Scientist: The target is NrdI, the class Ib ribonucleoside-diphosphate reductase assembly flavoprotein, from the Terrabacteria group. Its site spans helices and loops, mixing tyrosines, aliphatic residues and acidic groups.

The target sequence is: MKIIYASRTGNVEAFVDKLGLKDVMKIENGSETADADFVLITYTDGYGEVPPEVEDFLASNYDKLRAVAASGDKSYGEAYCLAADVIADTYGVPILAKFEFDGTEEDVSGFLEALEQLK

The starting 94-residue minibinder is: KLKFTKEEKKGGIKLEYEYKKDDKTAIAKALQLPSGKVYAFIAVESPESVVFKVSIFESLEKAKEYLEAFIEDAKEFFEENPDFAVEDFDFDFN

How do they meet?

Colleague: Binder strands cover the target's Y47, A79, L82 and V86, lysines pair with its E49 and E55, and a loop reaches its D89 and T90. Every structure here, and every rise or fall in affinity, is computed rather than measured.

Scientist: What happens with the binder replacements L33P and F41Y, in strands 3 and 4?

Colleague: Predicted affinity decreases. Originally, L33 rests against target V86 and D89, and F41 against Y47, A79 and L82. The variant has no reliable placement. Proline may disrupt the strand, but its effect is not isolated.

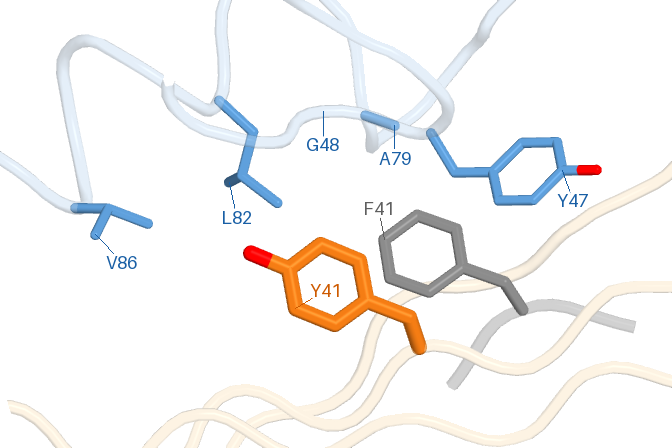
F41Y is shown with the old side chain gray, the new one orange, and target Y47, G48, A79, L82 and V86 blue. The close-ups each come from a single predicted structure, whose polar contacts are dashed; the description keeps to bonds found in a majority of the models.

Scientist: Back on the starting design, what about F41A with V50A, in strand 5?

Colleague: Predicted affinity increases, and both enter the working design. A41 gives up phenylalanine's packing and only grazes target Y47, as binder position 50 does before and after. The contacts do not explain the gain.

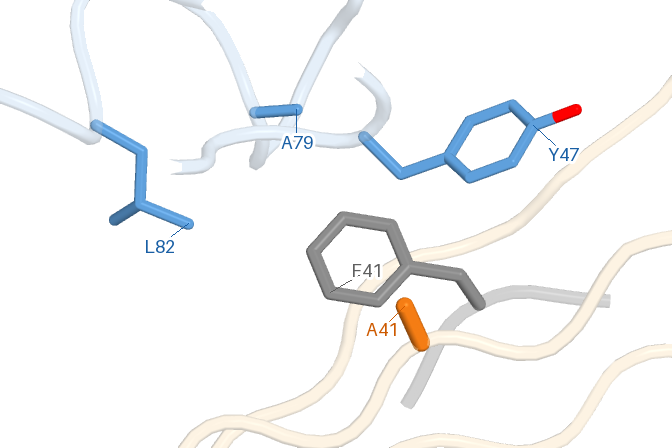
F41A appears beside target Y47, A79 and L82.

Scientist: And K9G, in strand 1, with A41Q?

Colleague: Predicted affinity decreases sharply. Binder K9 and A41 only brush target E55 and Y47, respectively, yet the variant cannot be placed with confidence. Glycine might loosen the strand, or glutamine might fit poorly beside the tyrosine.

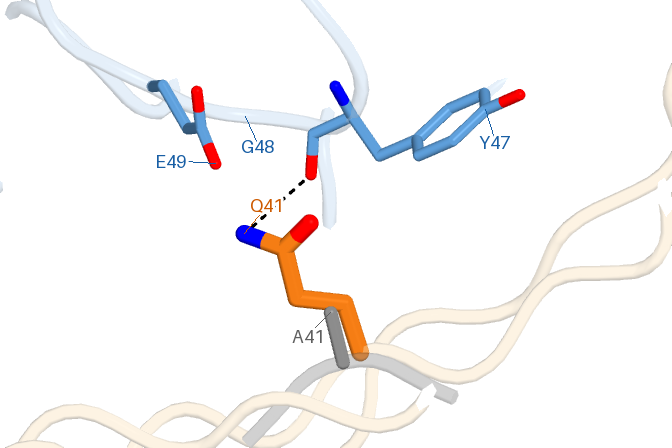
A41Q is shown near target Y47, G48 and E49.

Scientist: How about K10R in a loop and S55L in strand 5?

Colleague: This step decreases predicted affinity. Residue 10 shifts from target Y91 to Y62, and binder E45 gains packing against target Y47. Position 55 has no lasting contact either way, and the cause is unclear.

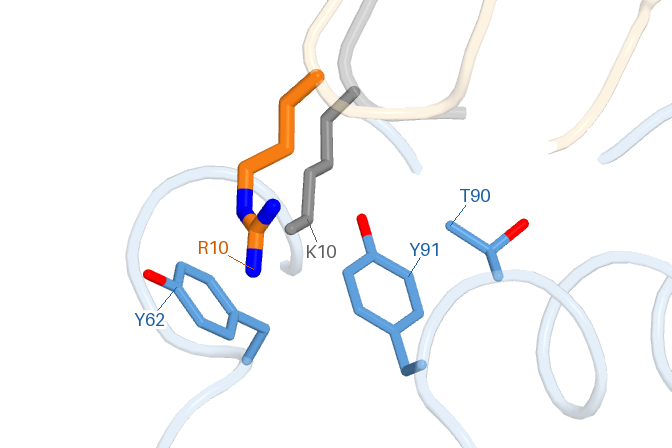
K10R appears with target Y62, T90 and Y91.

Scientist: What do K10Q and L33Q do?

Colleague: They bring a large decrease in predicted affinity. In the working design, K10 lies against target Y91, and L33 against V86 and D89. The new arrangement is uncertain, but a polar amide may cover V86 less well than leucine.

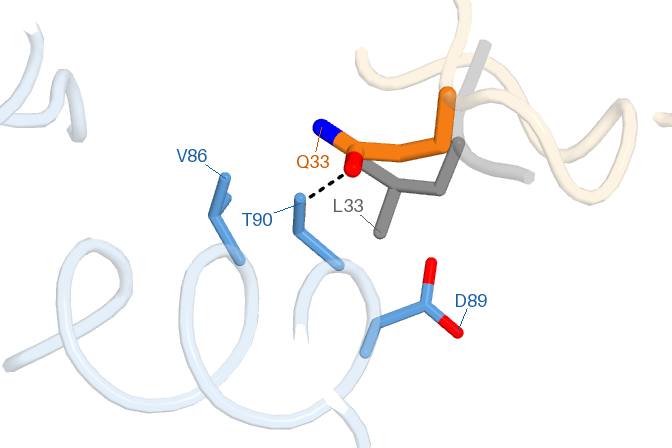
L33Q is shown beside target V86, D89 and T90.

Scientist: And K29R in strand 3 with F52L in strand 5?

Colleague: Predicted affinity decreases greatly. Binder K29 forms a salt bridge with target E49, while F52 sits against Y47 and Y76. Arginine keeps the charge but changes its geometry, and leucine removes an aromatic ring. Without a dependable pose, either could be responsible.

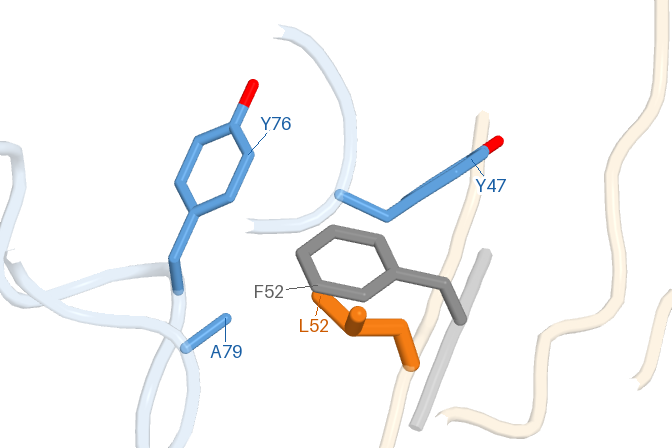
F52L appears among target Y47, Y76 and A79.

Scientist: What if F52L comes with K10L?

Colleague: There is a decrease in predicted affinity. L52 keeps both target tyrosines and adds A79, while L10 leaves target Y91 for target V50 and E55. Contacts appear elsewhere, including a salt bridge from binder K37 to target D89. However, binder L33 and P34 lose target V86 and T90, and S35 loses a hydrogen bond to D89. Those losses may outweigh the gains.

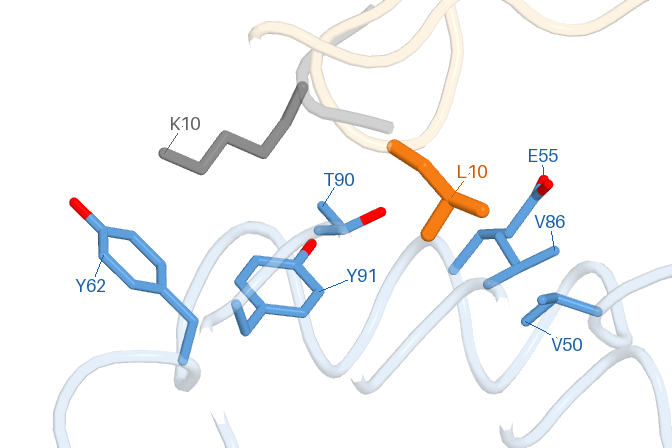
K10L is shown with target V50, E55, Y62 and Y91.

Scientist: And K10L with A43F, in strand 4?

Colleague: Predicted affinity decreases steeply. Beforehand, K10 touches target Y91 and the small A43 fits against Y47; afterwards, no trustworthy pose emerges. Phenylalanine may crowd Y47, though K10L could contribute.

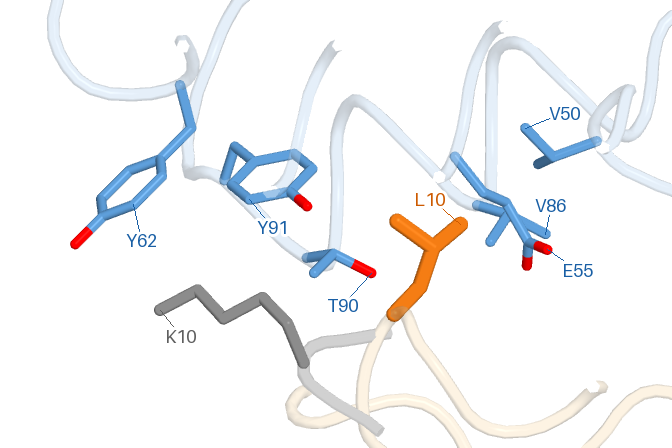
K10L appears near target E55, Y62, T90 and Y91.

Scientist: What comes of K10R with K53A, in strand 5?

Colleague: An increase in predicted affinity, so both are kept. Like lysine, R10 contacts target Y91, but it also lies along Y62 and T90 and hydrogen-bonds to the A59 backbone. Binder L31 loses target V86, and position 53 makes no stable contact. Arginine's reach may help, but it also appears in the decrease with S55L, so context seems to matter.

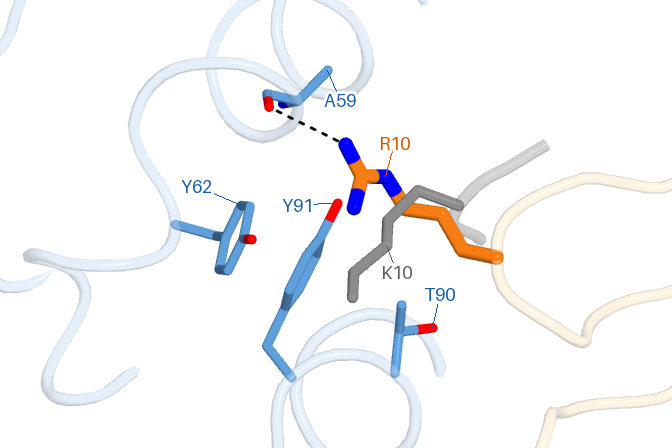
K10R is shown among target A59, Y62, T90 and Y91.

Scientist: How do the loop replacements L2I and S35N fare?

Colleague: Predicted affinity decreases. S35's hydrogen bonds to target D89 give way to a glancing contact from N35. Binder K37 gains a salt bridge to D89, but R10 and P34 lose target T90, and L33 loses V86. Position 2 makes no consistent contact, so a loosened loop around position 35 is a plausible cause.

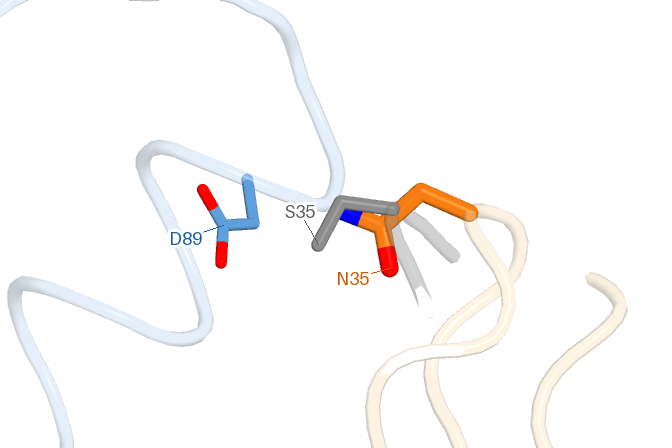
S35N appears beside target D89.

Scientist: And P34S in that loop, with V54Y in strand 5?

Colleague: Predicted affinity decreases markedly. P34 rests on target T90, and V54 on E78 and A79, while the variant's placement is unresolved. Serine might make the loop too flexible, or tyrosine might be too bulky.

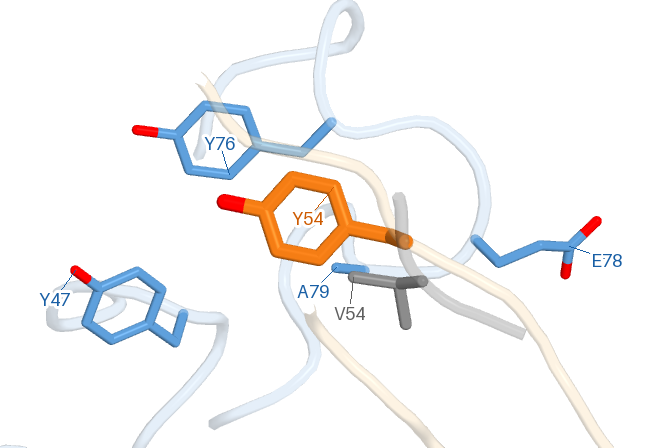
V54Y is shown with target Y47, Y76, E78 and A79.

Scientist: What about G12L and E16S, both in strand 2?

Colleague: These increase predicted affinity and join the working design. Where glycine has no steady partner, L12 packs against target V86. Position 16 has none before or after. The added hydrophobic contact is a likely contributor, although the pair is never separated.

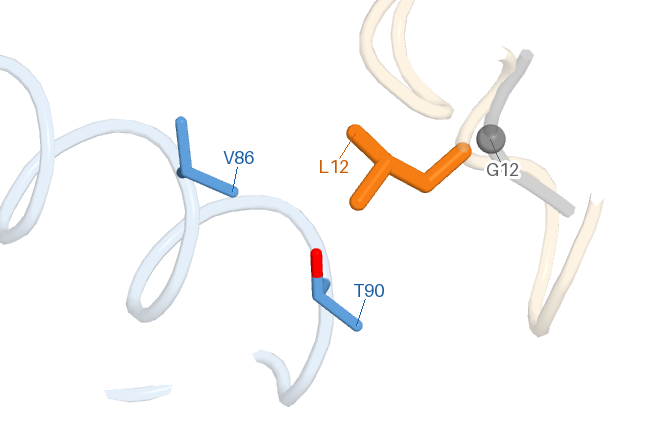
G12L appears next to target V86 and T90.

Scientist: Then L12I with A41P?

Colleague: Predicted affinity shows a large decrease. Residue 12 trades target V86 for T90, and P41 presses more closely on Y47 than alanine does. Binder R10 gains packing on target A59 but loses Y62 and T90, and binder I56 loses E78. Proline lacks a backbone hydrogen-bond donor and may distort the sheet; isoleucine's branching may also matter.

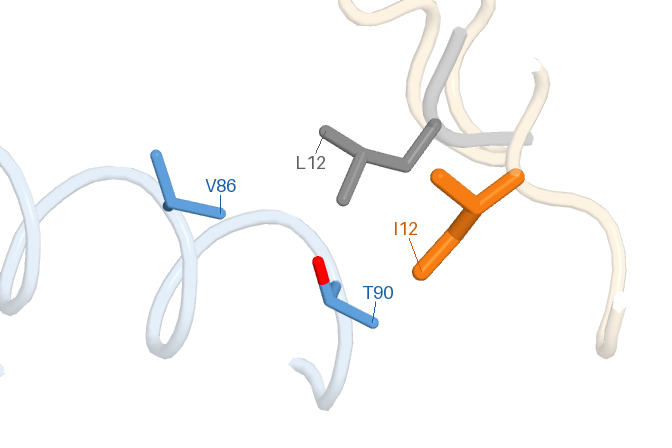
L12I is shown beside target V86 and T90.

Scientist: What about Y39L, in strand 4, with V54W?

Colleague: This step sharply decreases predicted affinity. Y39 covers target L82 and V54 meets E78 and A79, but the variant has no credible pose. As with tyrosine, a large ring at 54 may not fit, and leucine at 39 may cover L82 poorly.

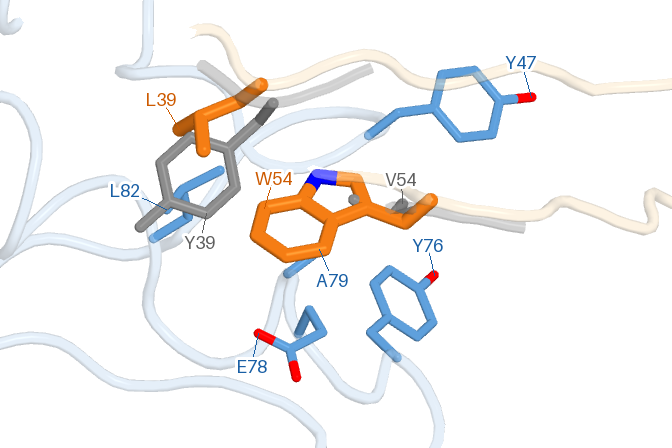
V54W and Y39L appear with target Y47, Y76, E78, A79 and L82.

Scientist: And L33V with A43L?

Colleague: Predicted affinity decreases strongly. The new contacts are uncertain. Valine may fall short of target V86 and D89, which L33 reaches, while leucine may overfill alanine's space against target Y47.

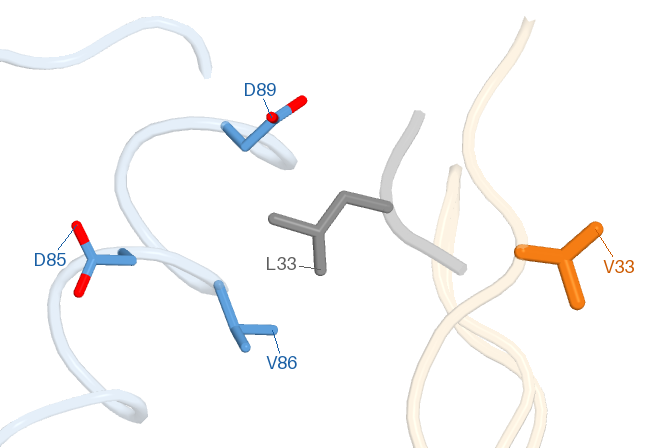
L33V, with the variant laid onto the earlier design's pose, is shown near target D85, V86 and D89.

Scientist: How about V54L and I56A, both in strand 5?

Colleague: They decrease predicted affinity. L54 retains valine's contacts with target E78 and A79, but A56 scarcely reaches E78, where isoleucine packs. That lost packing may be the cost.

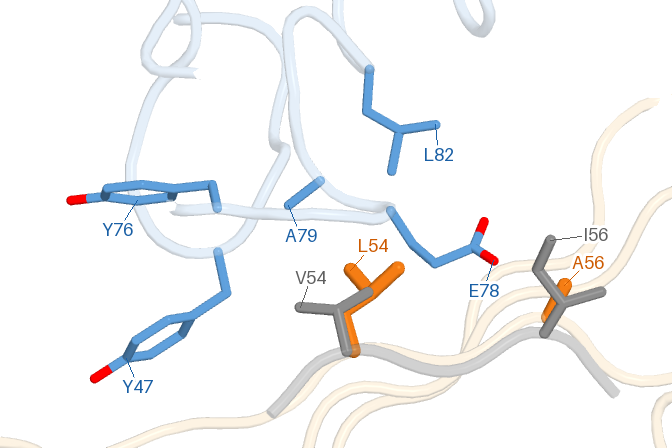
V54L and I56A appear near target Y76, E78, A79 and L82.

Scientist: And P34K with S35N?

Colleague: Predicted affinity increases, and both are carried forward. K34 preserves proline's packing on target D89 and T90, adding a backbone hydrogen bond to D89 and a bond to T90's backbone. N35 keeps serine's hydrogen bonds to D89 and also packs against it. Unlike proline, lysine has a backbone NH to donate. Since N35 hardly engages D89 in the earlier variant with P34, its fit may depend on its neighbors.

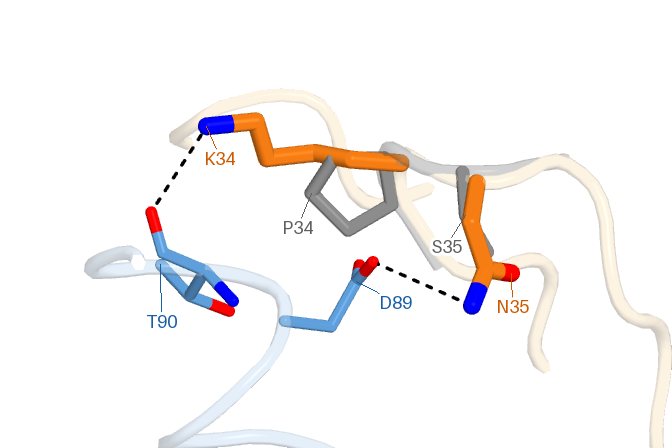
P34K and S35N are shown with target D89 and T90.

Scientist: Which design is best overall?

Colleague: The one carrying K10R, G12L, E16S, P34K, S35N, F41A, V50A and K53A. Its predicted affinity is far above the start's, and its modelled interface is confident.

Its sequence is: KLKFTKEEKRGLIKLSYEYKKDDKTAIAKALQLKNGKVYAAIAVESPESAVFAVSIFESLEKAKEYLEAFIEDAKEFFEENPDFAVEDFDFDFN

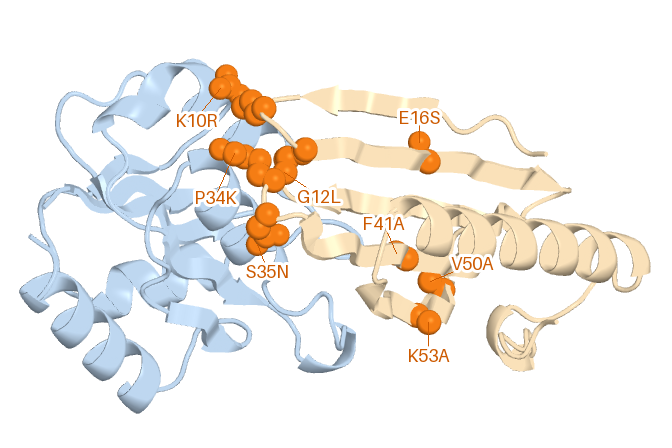
The whole final complex shows the target in pale blue and the binder in pale orange, with side chains that differ from the start as orange spheres.

Scientist: So what does this target want from a binder?

Colleague: The predictions favor leucines at binder positions 12 and 33 against target V86, with K34 and N35 hydrogen-bonding to D89 and a long R10 along T90 and Y91. Around target Y47, they favor small binder residues at 41 and 43, aromatic F52 and a hydrogen bond from E45. Binder Y39 covers target L82, aliphatic V54 and I56 meet the loop holding E78 and A79, and binder K14 and K29 pair with target E55 and E49.

They argue against proline in the contacting strands, bulk at 43, large rings at 54, and shorter or polar residues at 33. Because replacements come in pairs, each of these single-position preferences remains an inference.